# Side-chain swaps in a minibinder against a YbaB/EbfC protein

The target was a YbaB/EbfC family nucleoid-associated protein from Sanguibacter.

Target sequence: MTEQELAGQVEAALAQAHRAAARARRASAEIEDLRGTGRSAGGVTAEVDHRGLVQDVRVPPSAMDLGKDGLRDAILGAVADAQSDLRAQAREIVPDTEPPRPPAESTEVLDLADRLVRGRP

Starting binder: MSKKEEKKEKKLLKAIKKFIKETEKLIEKLVKFPPKSSIVLKLLESLAEAIEPFIELLEKEKFDSEEMQKAIKELKNLLSNLKKKIKKIKKS

This is the structural model for those sequences.
Amino acid sequence: MTEQELAGQVEAALAQAHRAAARARRASAEIEDLRGTGRSAGGVTAEVDHRGLVQDVRVPPSAMDLGKDGLRDAILGAVADAQSDLRAQAREIVPDTEPPRPPAESTEVLDLADRLVRGRP
Amino acid sequence: MSKKEEKKEKKLLKAIKKFIKETEKLIEKLVKFPPKSSIVLKLLESLAEAIEPFIELLEKEKFDSEEMQKAIKELKNLLSNLKKKIKKIKKS
């Protein structure tokens, strides 16, 4: 492998590393927008943010018939269901991952012909 | 070598330093996402798979500059830490 070919491959590898980082940043932003919702007995509902932290719990009048222990269980169940919903949504996010390119096929995207001949004569 | 080649090496060094700083922040953010799902793991693995050959090619180039050698060492530390975090997530 010549020094000119190696320098071109270094630049291509840097570009690939940058593209992988960019894809990870986009997926990160998409994950941050996720919200999970869940429901349980008595019509109790819950909402969690992308971290799984509880943001809201709604207790309709019908849930008051569950009694103290039943209501507690319904709230915990709704939160667990919301967290499960969040995980299901996260699984549906498809990484925008570009397949690795073979080095020989990447020479056209470099457009650095003078750099490929640069080096020791 | 020419003044042109020195300028390109300095640009590469600057790009490497920027990449390391930004990628460290990105990794720290990704590992904090709950749940630590297969999507986070896939993203971290893809990043490691892109960084590893970059380091290998940088080492083959045989840069003389002390600044470049330090940057390569920092990039190796980044990859090592990333691989440790991937391993920890797989054990969860």

Every structure here was modelled, and every effect on binding was predicted from those models rather than measured.

1. After L26E+L43W, the binder was predicted to hold the target far more loosely than the starting design, our first incumbent. L26, in the binder's first helix, had rested on target A21, A24 and R25, and L43, in its second, on A24, A27 and P95. The mutant could not be placed reliably. Charge and extra bulk may both have suited this alanine-rich surface poorly.

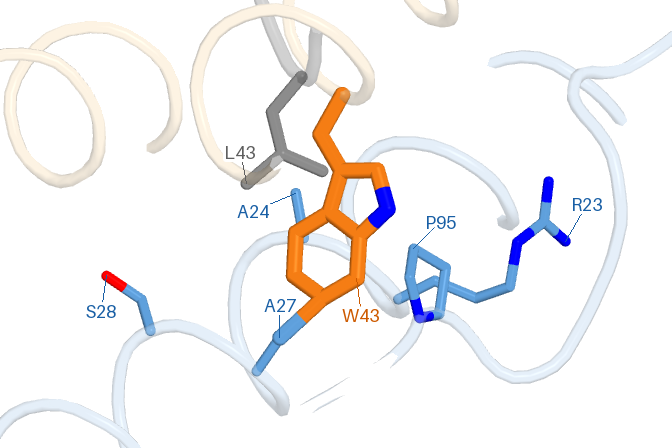
Binder swap L43W near target A24, A27 and P95, with the old side chain gray, the new one orange and target residues blue. Dashes in these pictures mark polar contacts in a single prediction; the text follows the consensus of the predictions, so the two can differ.

2. In the I39K+L43A+E61F mutant, the predicted hold was much weaker. All three sites lay in the binder's second helix, where I39 and L43 had shared target P95 and E61 had met target L6. No dependable pose emerged, but charging one hydrophobic side chain and shortening its neighbor plausibly undermined that shared patch.

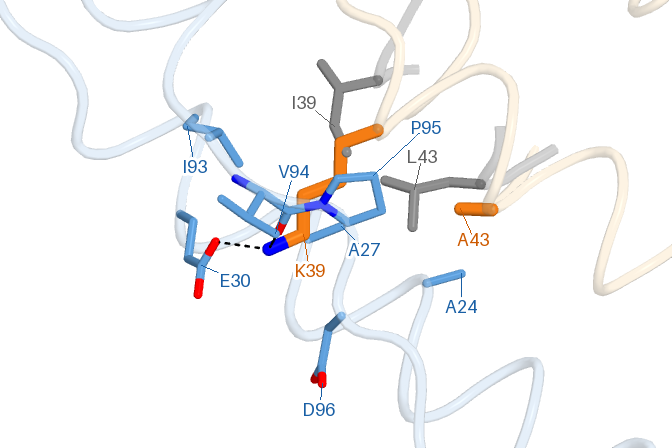
Binder swaps I39K+L43A near target A24, A27 and P95.

3. As for K8D+F19Y+K29N+L57F, predicted binding was far looser. Binder K8 had only grazed the target, but F19 had covered target A17 and H18, L57 had met Q9 and V10, and K29 had formed a salt bridge with E32. Asparagine could not keep that charge pair, though with four swaps and no trustworthy pose, the cause stayed open.

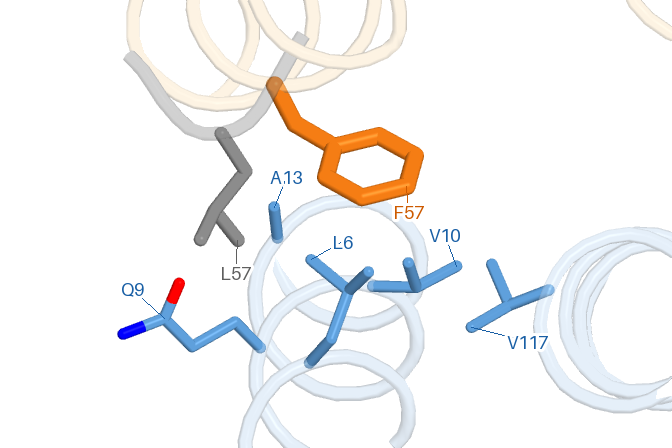
Binder swap L57F near target Q9, V10 and A13.

4. After E22V+L57Q, the modelled grip was much looser than the incumbent's. Binder E22 had just brushed target R25. The mutant's position was uncertain, so I can only infer that a polar amide at 57 was a poor neighbor for target V10, or that losing the charge at 22 mattered.

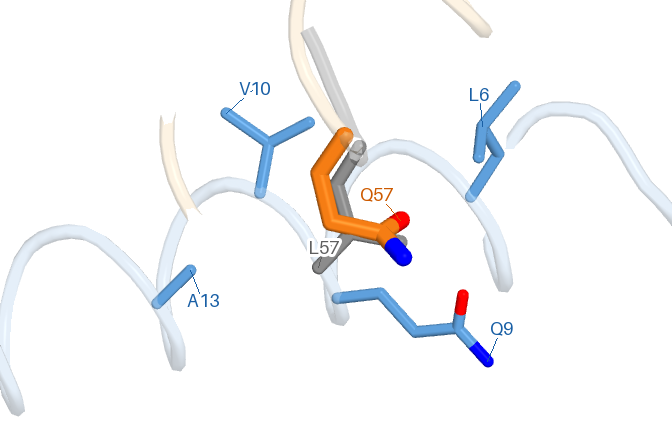
Binder swap L57Q near target Q9 and V10.

5. In the K36L+E61A mutant, the predicted hold was stronger. K36, in the loop between the binder's first two helices, had lacked a steady partner, whereas leucine nestled among target I31, L86, R87 and A90. Binder A61 kept the contact with target L6. Nearby, binder P35 took over target R51 from P34, and binder I39 moved from target P95 to A90 and R91. Filling a largely hydrophobic pocket seemed the likeliest benefit, although neither swap was tested alone. This mutant became the incumbent.

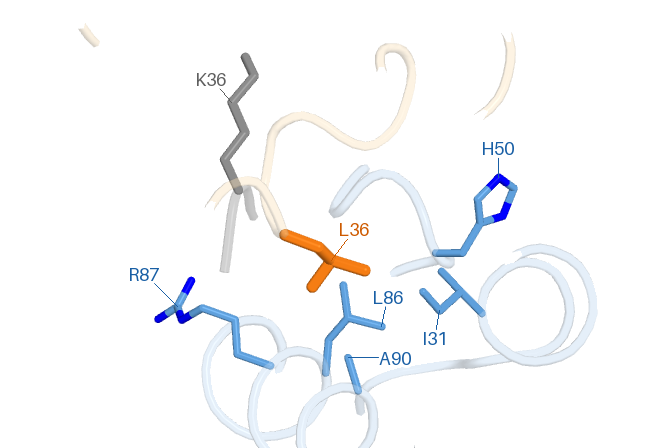
Binder swap K36L among target I31, L86, R87 and A90.

6. With L12Y+L47F, binding was expected to be far looser. Binder L12 had touched target V10, and binder L47 had lain over A20 and A21. No reliable complex came out. Alanines let helices approach closely, and aromatic rings may have been too large for that spacing.

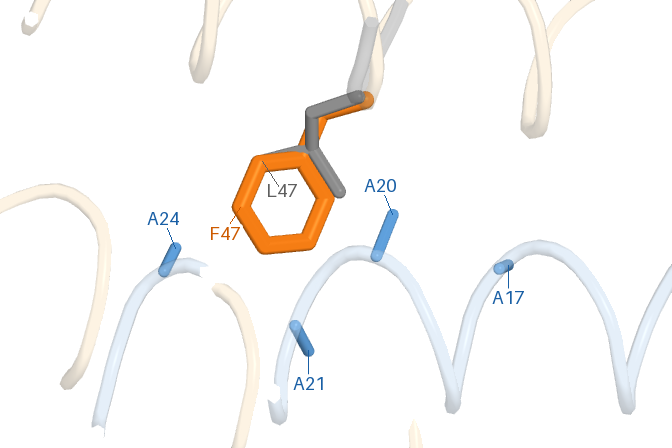
Binder swap L47F near target A20 and A21.

7. After L30E+F33L+A50W, the binder was predicted to hold on much more loosely. Binder L30 had skimmed target A24 and S28, and F33, in the loop, had spanned S28, I31, E32 and H50. Binder A50 had sat directly against target A17, so tryptophan there was a natural suspect for crowding, though no firm pose was available to confirm it.

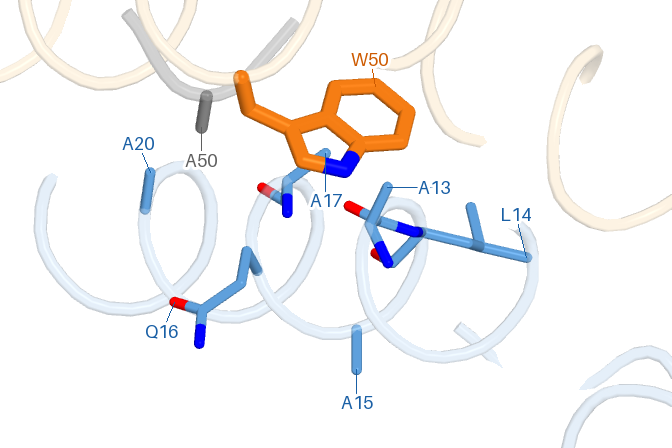
Binder swap A50W near target A13, Q16 and A17, with the mutant laid onto the earlier design's pose.

8. In the F19L+L26W+F54W mutant, the computed hold was far weaker. All three binder sites had faced the target's long first helix: F54 at A13 and L14, F19 at A17 and H18, and L26 at A21, A24 and R25. The model settled on no clear arrangement. Shrinking one side chain and enlarging two probably spoiled a close fit.

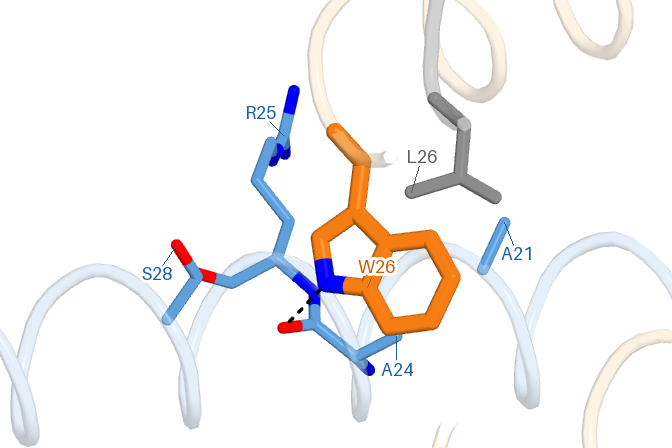
Binder swap L26W near target A21, A24 and R25.

9. For K18Q+K42H+K60F, predicted binding was much looser. At binder position 18, a faint contact with the target's tail disappeared. Binder H42 met target P95, where lysine had grazed V94 and D96, and binder F60 kept target L6 while adding A113. These contacts did not explain the drop, though removing three positive charges near an acidic target may have contributed.

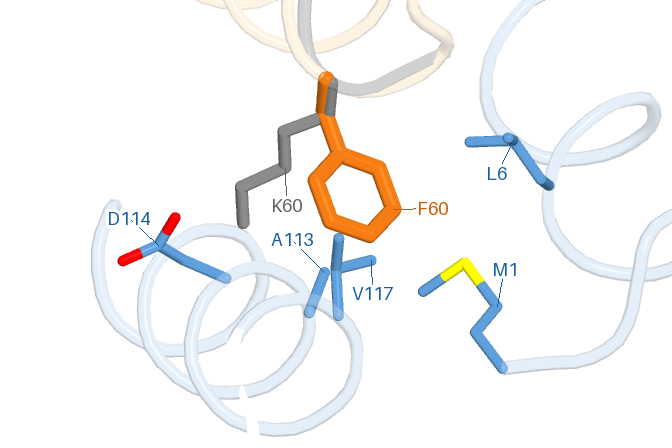
Binder swap K60F near target L6 and A113, with the old binder laid onto the new pose.

10. After T23F+L30Y+P35Q, the predicted grip was far looser than the incumbent's. Binder T23 had brushed target A21, and phenylalanine found no steady partner. Binder Y30 leaned on target A24 and hydrogen-bonded to its backbone, while binder Q35 kept target R51 and added G52. The new contacts left the loss unexplained.

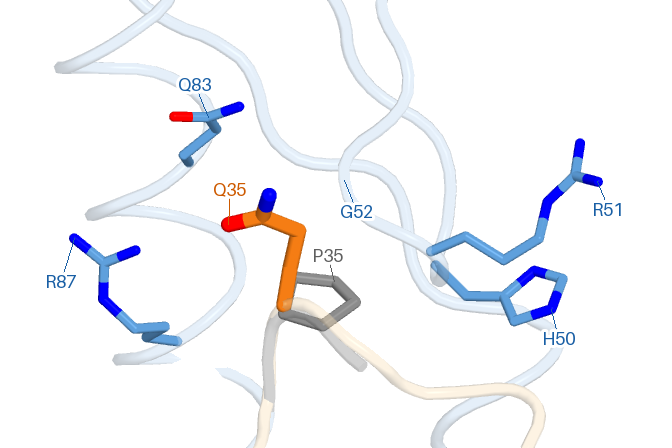
Binder swap P35Q near target R51 and G52.

11. In the F19Y+F33L+S38E mutant, the predicted hold was stronger. Binder Y19 kept target A17 and H18, reached A21, and hydrogen-bonded to the backbone of A17. Binder L33 gave up target S28, I31 and E32 to sit against H50 and R51, and binder K29 lost its packing against E32. At the start of the binder's second helix, where serine had had no steady partner, E38 formed a salt bridge with target R91. The new polar pairings may have helped. F19Y and F33L had appeared in mutants 3 and 7, so those losses probably depended on the accompanying swaps. All three swaps joined the incumbent.

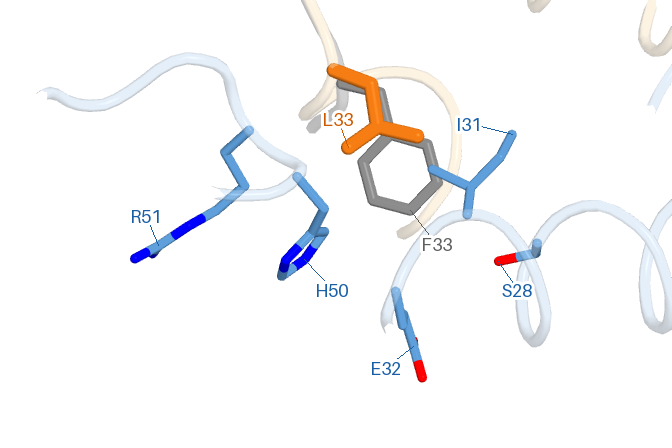
Binder swap F33L near target I31, E32, H50 and R51.

12. With P35N+L41A+K62G+S80K, binding was predicted to be tighter. Binder P35 had rested on target R51. Asparagine instead lay against G52 and Q83, hydrogen-bonding to the Q83 backbone and to R87, which suited an amide that can both donate and accept. The other three sites made no steady target contact before or after, so N35 was the likeliest contributor, though effects on the binder's fold remained possible. All four swaps were carried forward.

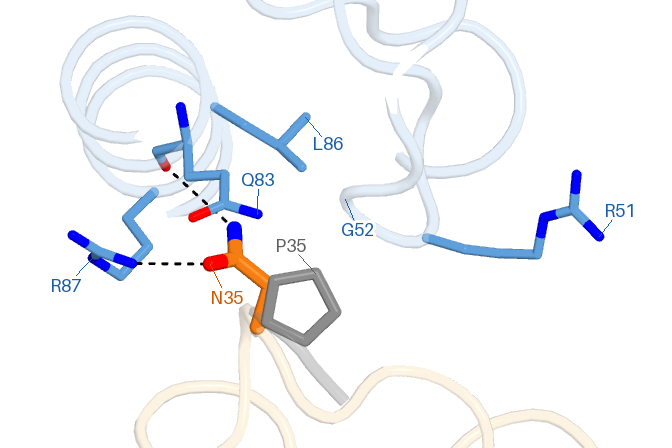
Binder swap P35N near target G52, Q83 and R87.

13. After E22Y+F54H+L57N, the binder was expected to hold on more loosely. Binder Y22 lost the light touch on target R25. Binder H54 kept target A13 and hydrogen-bonded to Q16 but let go of L14, while N57 traded packing against Q9 for a hydrogen bond. Elsewhere, binder I16 picked up target L14, but Y19 lost its hydrogen bond, and binder L26 and K60 lost target A21 and L6, respectively. The new polar bonds apparently did not repay these losses.

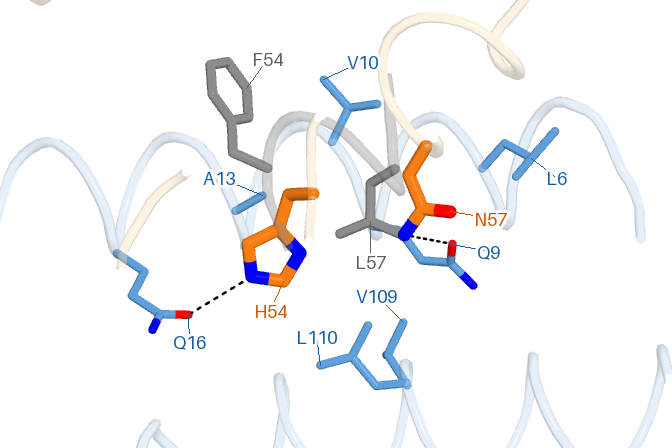
Binder swaps F54H+L57N near target Q9, A13 and Q16.

14. In the E22D+L57A mutant, the predicted hold was essentially unchanged. Binder D22 grazed target R25 as glutamate had. Binder A57 touched target V10 in place of Q9, and binder A61 lost target L6. Position 57 therefore seemed not to need leucine's bulk, at least with an acid kept at 22. The incumbent stayed.

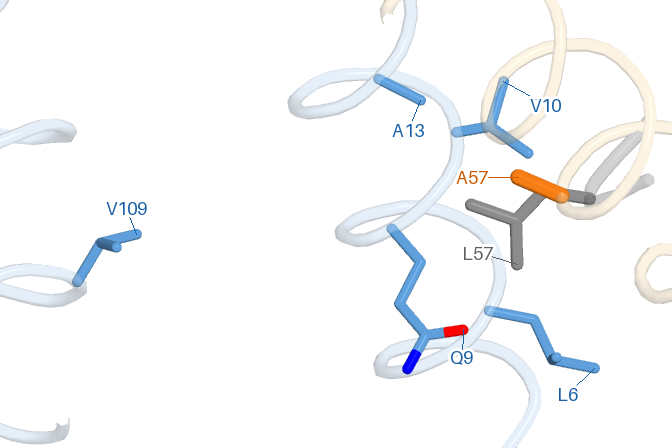
Binder swap L57A near target Q9 and V10.

15. As for L12I+N35E+V40G+S46K, modelled binding was looser. Binder I12 met target E11 in place of V10. Binder E35 gained target R51 and a salt bridge to R87 but lost the hydrogen bond to the Q83 backbone. Binder position 40 stayed off the interface, and 46 at its fringe. Despite some new packing elsewhere, binder Y19 lost its hydrogen bond, and binder L33 and L36 lost target R51 and I31, respectively. Glycine may also have weakened the binder's second helix.

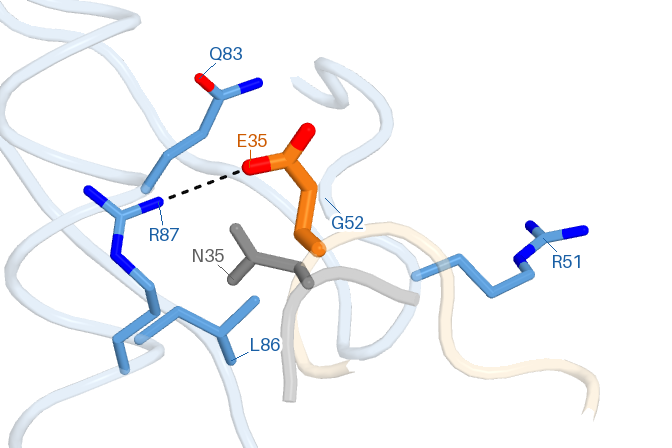
Binder swap N35E near target G52, Q83 and R87.

16. After N35D+L36W+I39M, the predicted grip was far looser than the incumbent's. Binder D35 had only a backbone hydrogen bond with target R87, losing G52 and Q83. Binder W36 kept target L86, R87 and A90 and bonded to the H50 backbone, but surrendered I31 to binder L33, which left R51. Binder M39 kept target A90 and V94 but lost R91. I suspect that tryptophan fitted the pocket poorly and that aspartate missed the amide's donor group.

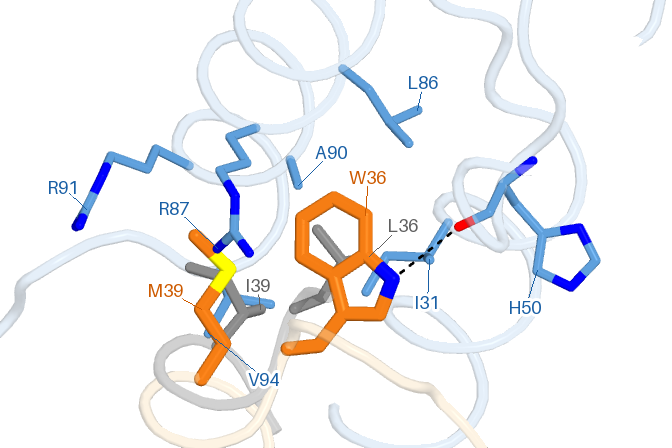
Binder swaps L36W+I39M near target I31, L86, R87, A90 and V94.

The best design overall was mutant 12, which carried F19Y+F33L+P35N+K36L+S38E+L41A+E61A+K62G+S80K. It was predicted to bind far more tightly than the start, with a confidently modelled interface.

Final binder: MSKKEEKKEKKLLKAIKKYIKETEKLIEKLVKLPNLSEIVAKLLESLAEAIEPFIELLEKAGFDSEEMQKAIKELKNLLKNLKKKIKKIKKS

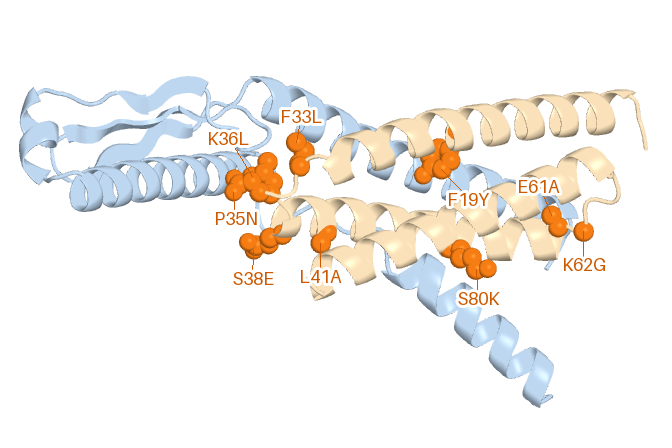
The final complex, with the target pale blue, the binder pale orange and side chains that differ from the start as orange spheres.

So what did this target want? The predictions favored a close, mostly hydrophobic fit along its alanine-rich first helix: leucines at binder positions 12, 26, 43 and 47, a small alanine at 50, phenylalanine at 54, and a hydrogen-bonding tyrosine at 19. Position 57 accepted leucine or alanine.

Around the binder's loop, they favored leucine at 33 against target H50 and R51, asparagine at 35 for Q83 and R87, leucine at 36 in the pocket beside I31 and L86, and isoleucine at 39 over A90 and V94. Binder K29, E38 and K42 supplied opposite charges for target E32, R91 and D96.

The predictions disfavored mutants with tryptophan in tightly packed sites, charged or polar replacements along the hydrophobic face, or an acid at 35. Because the swaps always came in groups, these preferences remained inferences about individual positions.